# Editing a minibinder against a bacterial phosphotyrosine protein phosphatase I domain-containing protein

Target sequence: MPKPKVLFICLGNSCRSIMAEAIARHRCGDRWEAASAGLSPLGFVAPETLVVLAEMGVNPAGLHSKGLRAFDLTEFHLLVNLTDQALQGRIPDSAVKVLQRPVLDPYGCSLEVYRRSRDAITRVIIRELCREEESGP

Starting binder: NEILDAFDRLPPRVQIFLGRAGLEQAEAAHRREPRSSRLARTLERYIRIWREAIERGEVRLAEEERAQ

Modelled complex:
Amino acid sequence: MPKPKVLFICLGNSCRSIMAEAIARHRCGDRWEAASAGLSPLGFVAPETLVVLAEMGVNPAGLHSKGLRAFDLTEFHLLVNLTDQALQGRIPDSAVKVLQRPVLDPYGCSLEVYRRSRDAITRVIIRELCREEESGP
Amino acid sequence: NEILDAFDRLPPRVQIFLGRAGLEQAEAAHRREPRSSRLARTLERYIRIWREAIERGEVRLAEEERAQ
């Protein structure tokens, strides 16, 4: 059976949603197919993003900045909005589940701020994607 | 530079590969930006970081090949 698909959304697709795509693939890639997009894509991945991923042993290869238009959003089982912006009018009014999990935007900030966002994103991914359903009490 | 030090801990071929990909993306984005914008200044810094990461990786690779 094909894995469910998750799309991580941030503003620029340079930092937060790139981190999330890479971390989800690393931690839960056997259970989820991860992708990422930006509401206003910057067209590049920040070097700080790659540094903080490498620090935790996550493979940073193949990541690039792209917008929502790169995807057919109806193919996703879950959208995770890492911004504090409402997605109303930006995504179809389909039955696709949307999680609101705002994470601090590290863009333009120190490497330490990138690490804080990485760690917050890791917690979101573990909680929301990596838990196995328990078979009962 | 903490960013460059982190790249130096990767295998040199990986450092070069990531640097070339990052540089290409940053240069393409920079060409689209109005001069003197804040984003253009950020991209200029990133371009310098990527170029230096590539150069360091190339030096490191040559040193490894001489040591074999």
């Amino acid at each position: 059976m094909p894995k469910p698909k998750v799309l991580f959304i941030c503003l620029g697709n340079s930092c937060r949603s790139i981190m999330a795509e890479a971390i989800a693939r690393h931690r839960c890639g056997d259970r989820w197919e991860a992708a990422s997009a930006g509401l206003s894509p910057l067209g590049f991945v920040a070097p700080e993003t790659l540094v903080v991923l490498a620090e935790m042993g996550v493979n940073p290869a193949g990541l690039h900045s792209k917008g929502l238009r790169a995807f057919d959003l109806t193919e996703f089982h879950l959208l995770v909005n890492l911004t504090d912006q409402a997605l109303q009018g930006r995504i179809p009014d389909s039955a696709v589940k949307v999680l609101q999990r705002p994470v601090l935007d590290p863009y333009g900030c120190s490497l330490e701020v990138y690490r804080r966002s990485r760690d917050a994103i890791t917690r979101v991914i573990i909680r929301e994607l990596c838990r196995e359903e328990e078979s009962g009490p | 530079n903490e960013i460059l030090d982190a790249f130096d801990r990767l295998p040199p071929r990986v450092q070069i590969f990531l640097g070339r990909a990052g540089l290409e993306q940053a240069e393409a984005a920079h060409r689209r930006e109005p001069r003197s914008s804040r984003l253009a200044r950020t991209l200029e810094r990133y371009i310098r970081i990527w170029r230096e990461a590539i150069e360091r990786g190339e030096v490191r690779l040559a040193e490894e090949e001489r040591a074999q």

All structures and changes in binding described here were predicted by computation, and none was measured.

## Y46W

Summary for Y46W: a large predicted setback. Y46, on the binder's third helix, lay against target F44, A46, P47 and E48 and hydrogen-bonded to E48. Tryptophan retained only F44 and P47, perhaps because its wider, rigid ring fitted poorly. The starting binder remained the parent, the best design so far.

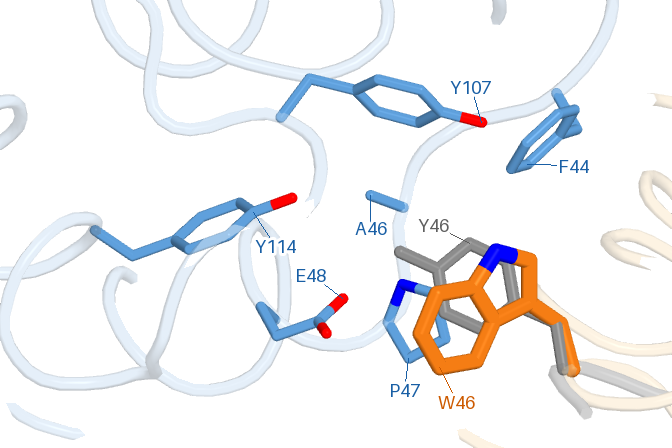
Y46W beside target F44, A46, P47 and E48, with the old side chain gray, the new one orange and target residues blue. Throughout, dashed lines are the polar contacts of just the one model drawn; a bond that most other predictions lack is treated as absent in the text.

## D8N

Predicted binding after D8N was stronger. The edit removed a negative charge from the first helix, but neither residue made lasting contact with the target, so the contacts did not explain the gain. This mutant became the parent.

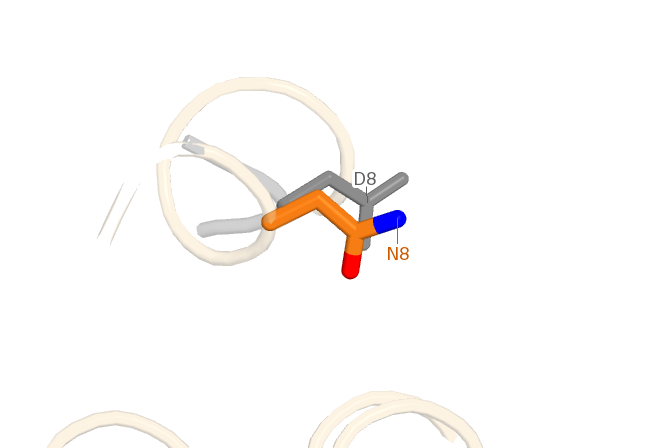
D8N, with no target residue close enough to draw.

## W50F

With W50F, engagement with the target was predicted to be enhanced. Phenylalanine on the third helix met target P47 and L50 as tryptophan had, suggesting that a smaller ring sufficed for this nonpolar patch. Salt bridges from binder E2 to target R115 and binder R45 to target E48 disappeared, yet the edit was carried forward.

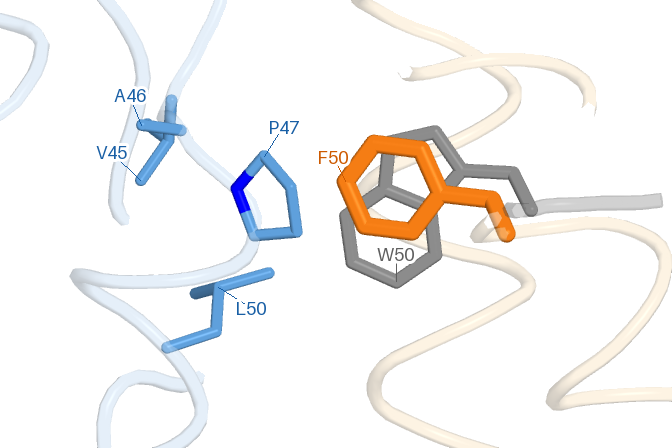
W50F near target P47 and L50.

## L18N

Summary for L18N: a predicted setback. Leucine on the second helix bridged target L50 and P60, whereas asparagine reached only L50. A polar amide probably covered these nonpolar residues less well, and a new hydrogen bond from binder Q25 to the backbone of target S65 did not compensate.

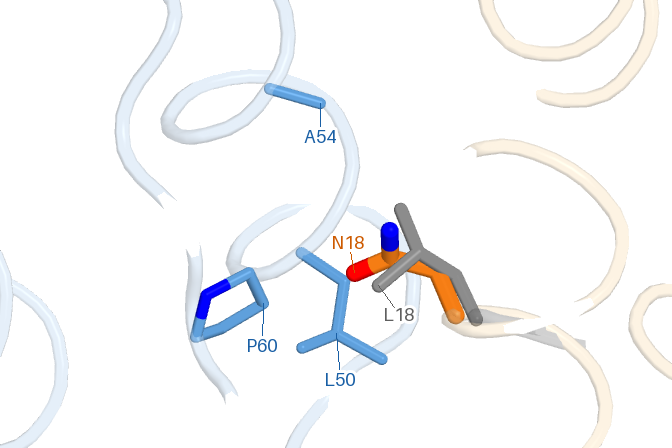
L18N near target L50, A54 and P60.

## G22F

Modelled binding after G22F was much weaker. Glycine on the second helix only grazed target L50. Phenylalanine reached target V45, L50 and P60, but binder L18 lost its hold on L50. The ring may have intruded where the helix needed to lie close.

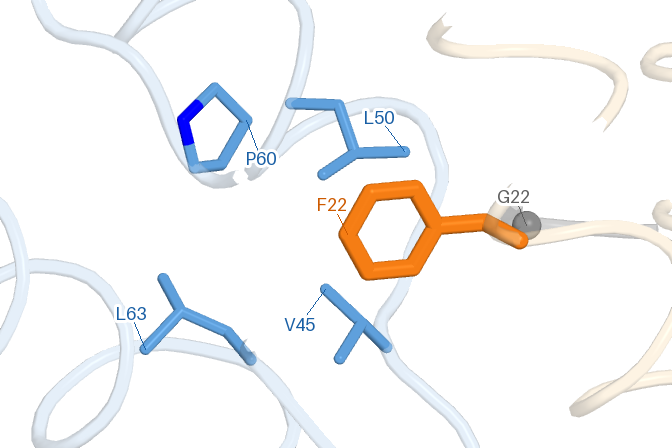
G22F among target V45, L50, P60 and L63.

## E55A

With E55A, the binder's engagement was expected to be preserved. Neither side chain at this third-helix position held the target, consistent with a dispensable charge. The parent was retained.

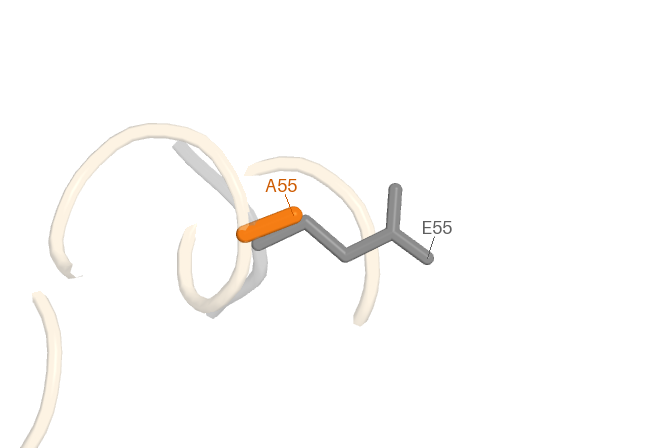
Binder E55A, with no target residue in drawing range.

## R32A

Summary for R32A: a neutral change in the prediction. Arginine on the second helix merely brushed target G43, and alanine lost that contact, which apparently contributed little. The edit was not kept.

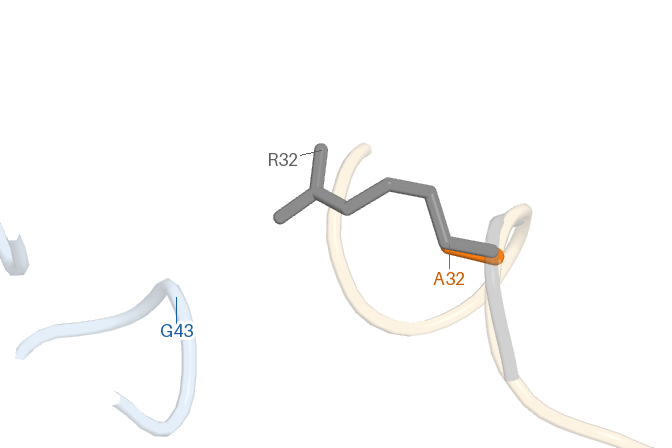
R32A near target G43.

## L18V+L43A+Y46M

Predicted binding after L18V+L43A+Y46M was about the same. Valine still spanned target L50 and P60, while alanine on the third helix gave up target F44. Methionine retained target F44, A46 and P47 but lost E48 and its hydrogen bond.

Elsewhere, binder I3, L10 and F17 gained contacts while F7, F17 and Q25 lost others, so the effects may have offset one another. The parent stayed, but the result suggested that the missing E48 bond alone did not account for the cost of Y46W.

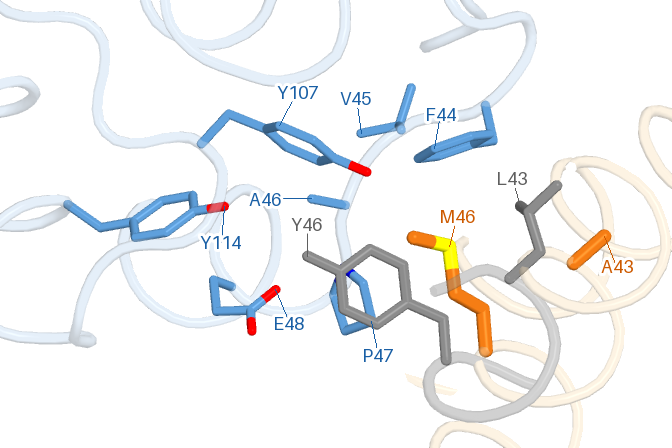
Y46M and L43A near target F44, A46, P47 and E48.

## I3V+N8D+G22A

With I3V+N8D+G22A, predicted engagement was severely impaired. Valine on the first helix still met target P47 and E48, aspartate made no lasting contact, and alanine only skimmed target L50. The losses lay elsewhere: binder F7, L18 and Y46 drew away from target P47, L50 and E48, respectively. The mutant both reversed D8N and enlarged G22, and no single edit could be blamed.

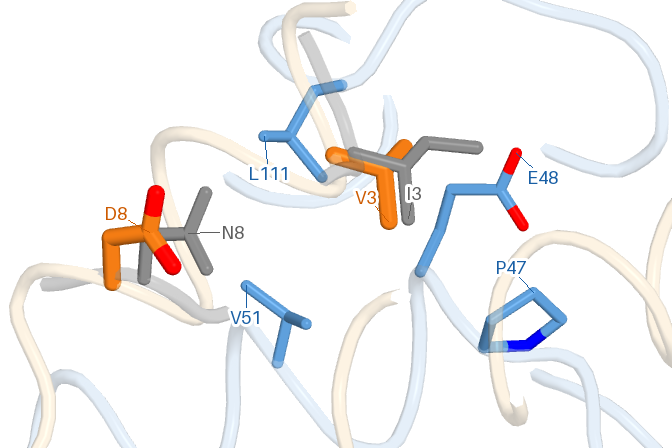
I3V and N8D, with target P47, E48, V51 and L111.

## E2M+R9Q+F17W

Summary for E2M+R9Q+F17W: a predicted setback. On the first helix, methionine lost glutamate's hydrogen bond to the backbone of target L111 and most of its contact there, while glutamine removed a positive charge near target R115. On the second, tryptophan added target P60 to the existing A61 contact. The lost bond may have outweighed these apparent benefits, although the edits were not separated.

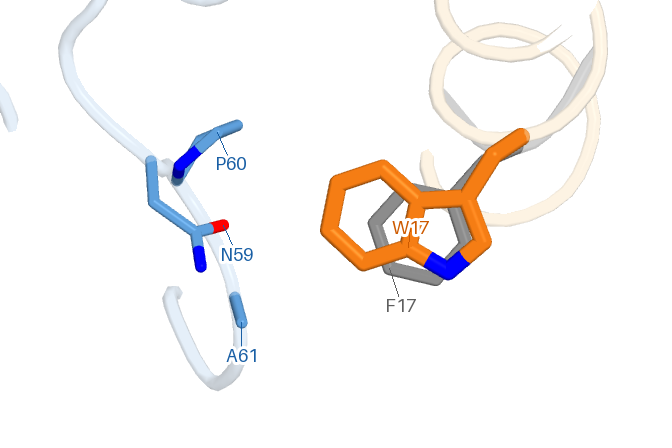
F17W beside target N59, P60 and A61.

## R51E

Computed binding after R51E was essentially unchanged. This third-helix position had no lasting target contact with either charge, which probably explained its tolerance. The parent was retained.

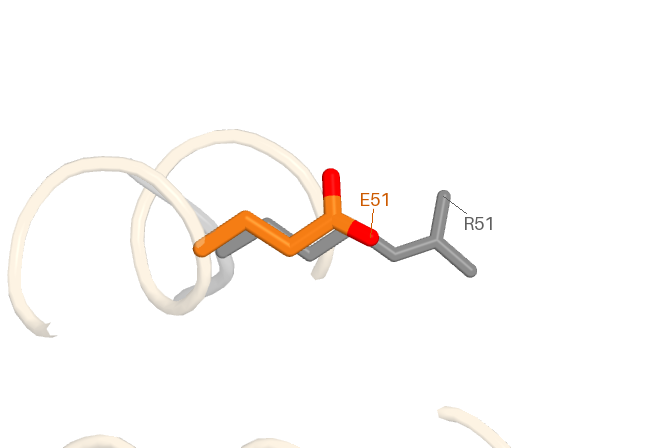
R51E, with no target residue near enough to show.

## L18N+A21L+E55A

With L18N+A21L+E55A, engagement was predicted to be enhanced, and this mutant became the parent. On the second helix, N18 touched only target P60, but L21 reached both L50 and P60, where alanine had made no lasting contact. Binder A55 stayed clear of the target. Binder F17 also gained target P60, while F7 lost P47 and Y46 lost E48, hydrogen bond included.

L18N alone had been unfavorable and E55A neutral, so the new leucine plausibly took over the nonpolar role of L18. A21L was never tried alone, however, and the gain belonged to the combination.

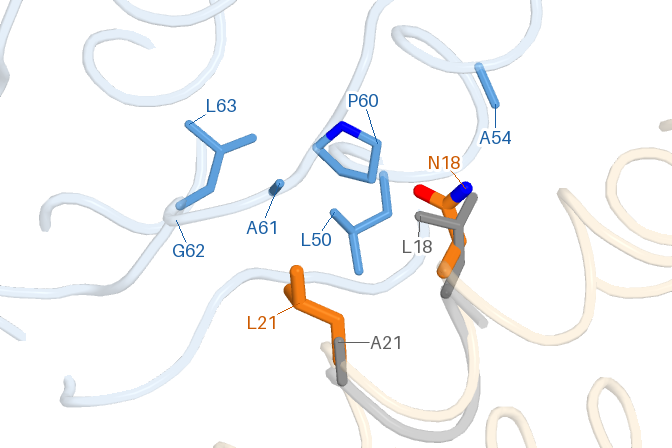
L18N and A21L near target L50, A54 and P60.

## R9G+N18H+R32H

Summary for R9G+N18H+R32H: a predicted setback. Glycine removed the charge near target R115, H18 added target L50 and A54 to P60, and H32 lost the faint contact with target G43. Binder I3 and F17 lost target P47 and A61, respectively. Glycine may have loosened the first helix, or histidine crowded its neighbors, but the cause was unresolved.

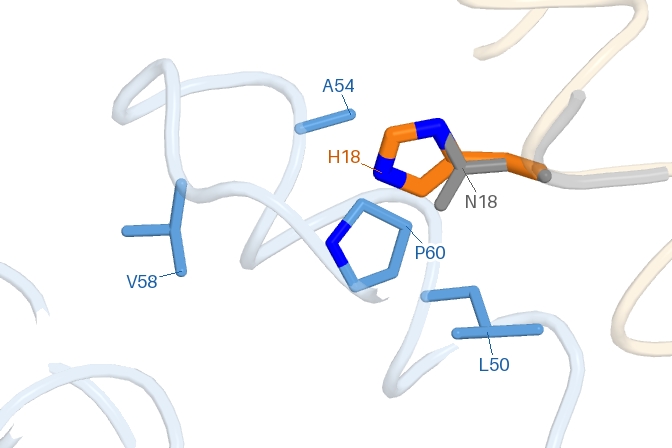
N18H near target L50, A54, V58 and P60.

## A29Y

Predicted binding after A29Y was much weaker. Alanine on the second helix rested against target F44, and tyrosine extended to L42 and G43 as well. Binder Q25 gained a hydrogen bond to the backbone of target V45, but binder I3 lost target P47. The ring was probably too bulky to sit against this loop without disturbing the fit.

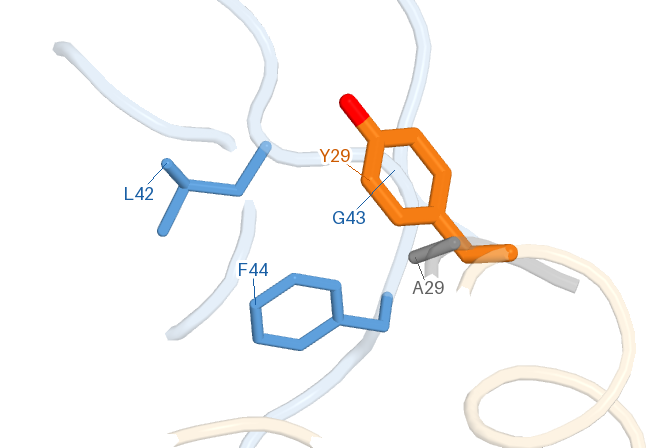
A29Y beside target L42, G43 and F44.

## A29V

With A29V, engagement was expected to be preserved. Valine kept target F44 and added G43, and binder Q25 again bonded to the target's V45 backbone. Modest extra bulk seemed tolerable but brought no advantage, so alanine stayed.

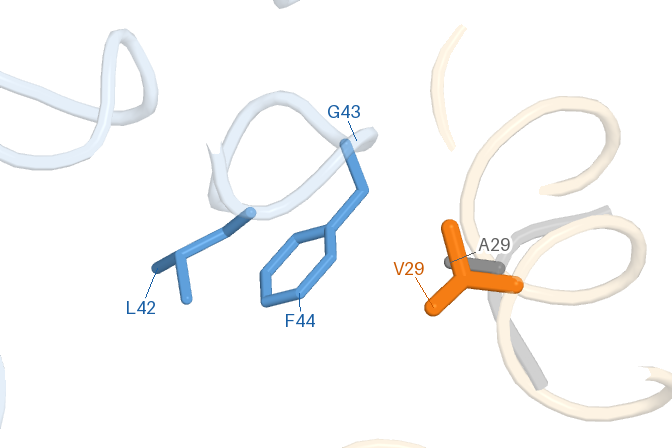
A29V beside target L42, G43 and F44.

## A29S

Summary for A29S: a neutral predicted change. Serine exchanged the contact with target F44 for a hydrogen bond to the backbone of target L42. Taken together, the variants suggested that size mattered more than polarity here. The parent was retained.

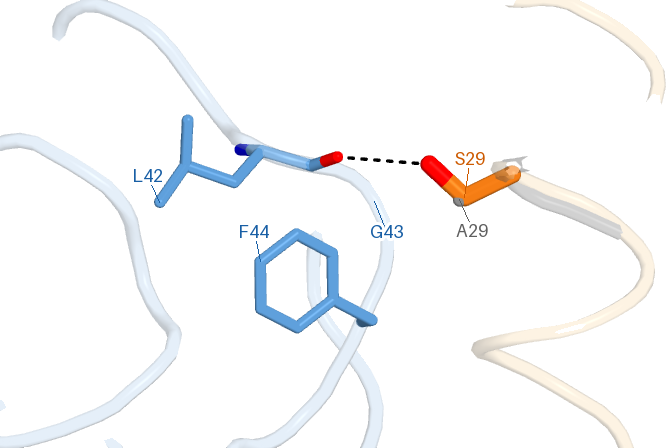
A29S beside target L42, G43 and F44.

## F17L+A26E+L43R

Modelled binding after F17L+A26E+L43R was much weaker, and the binder shifted on the target. L17 lost target P60 and A61, and R43 lost target F44. On the second helix, E26 pressed against F44, which alanine had only brushed, and hydrogen-bonded to target Y107.

Binder E2 left target L111 and approached the like-charged target E55. Giving up nonpolar contacts in separate regions may have unseated the binder, though no edit was isolated.

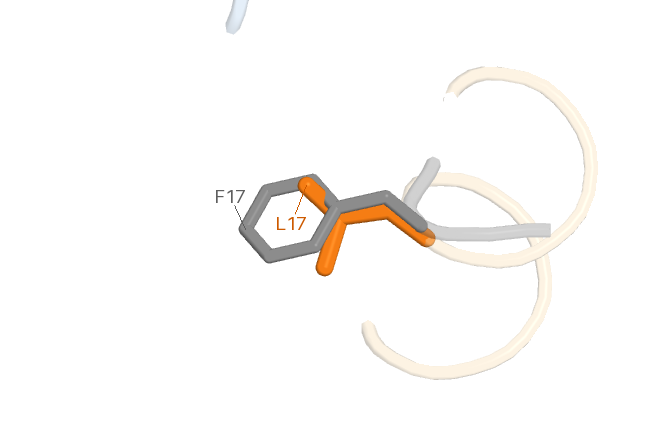
F17L, with the old binder laid onto the new pose and no target residue close enough to draw.

## I3E+L10V+Q25L

With I3E+L10V+Q25L, predicted engagement was severely impaired, and the binder could not be placed reliably. In the parent, I3 met target P47 and E48, and the loop residue L10 met target A54. Binder Q25 lay against target F44 and H64 and hydrogen-bonded to the L63 backbone. Glutamate might have repelled E48, valine had less reach, and leucine could not form the side-chain bond, but these explanations remained conjecture.

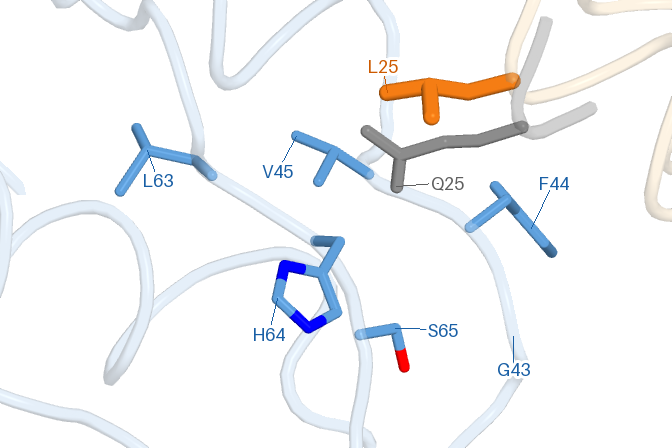
Q25L near target F44, L63, H64 and S65.

## R31A

Summary for R31A: a neutral change in predicted binding. Neither residue at this second-helix position engaged the target steadily, and the edit was not kept.

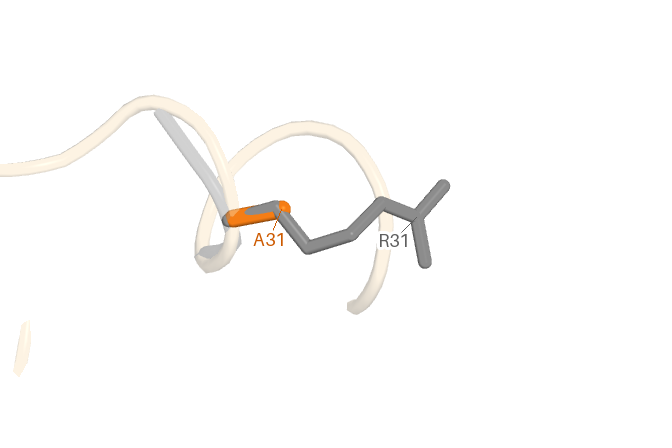
R31A, with no target residue in drawing range.

## The resulting design and the target's preferences

The best design carried D8N+L18N+A21L+W50F+E55A. It was predicted to bind far better than the starting binder, with a confidently modelled interface.

Final sequence: NEILDAFNRLPPRVQIFNGRLGLEQAEAAHRREPRSSRLARTLERYIRIFREAIARGEVRLAEEERAQ

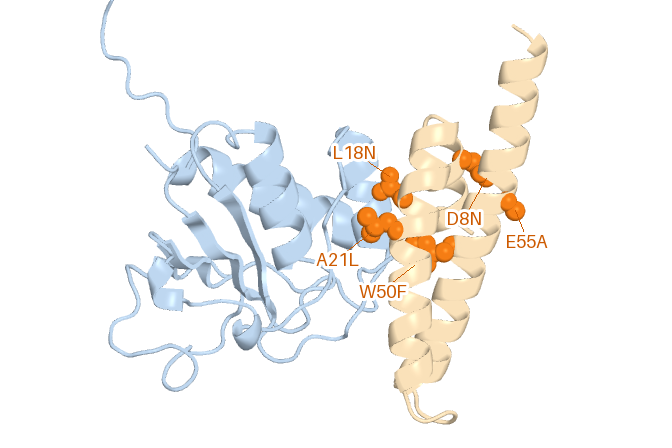
The final complex, with the target pale blue, the binder pale orange and side chains differing from the start as orange spheres.

The predictions favored nonpolar side chains fitted to the target's exposed loops and adjoining helix. Binder A29, L39, L43 and Y46 surrounded target F44, while I3, Y46 and F50 covered P47. Binder F50 and L21 met target L50, and F17, N18 and L21 met P60. Binder A6, F7 and L10 extended the interface over target V51 and A54.

The favored side chains were phenylalanine over tryptophan at binder position 50, glycine at 22, a small residue at 29, and a leucine at 18 or 21 to span target L50 and P60. Asparagine was preferred to aspartate at 8, for reasons the contacts did not reveal. Binder E2 and Q25 supplied hydrogen bonds to the target backbone and seemed worth keeping, although each was replaced only alongside other edits. Binder positions 31, 32, 51 and 55 tolerated the single edits tried.

The predictions argued against large rings at binder positions 22 and 29, tryptophan at 46, and a polar residue at 18 without a neighboring leucine. Added contacts were an unreliable guide, since several mutants reached more of the target at the edited position and were still predicted to bind less well.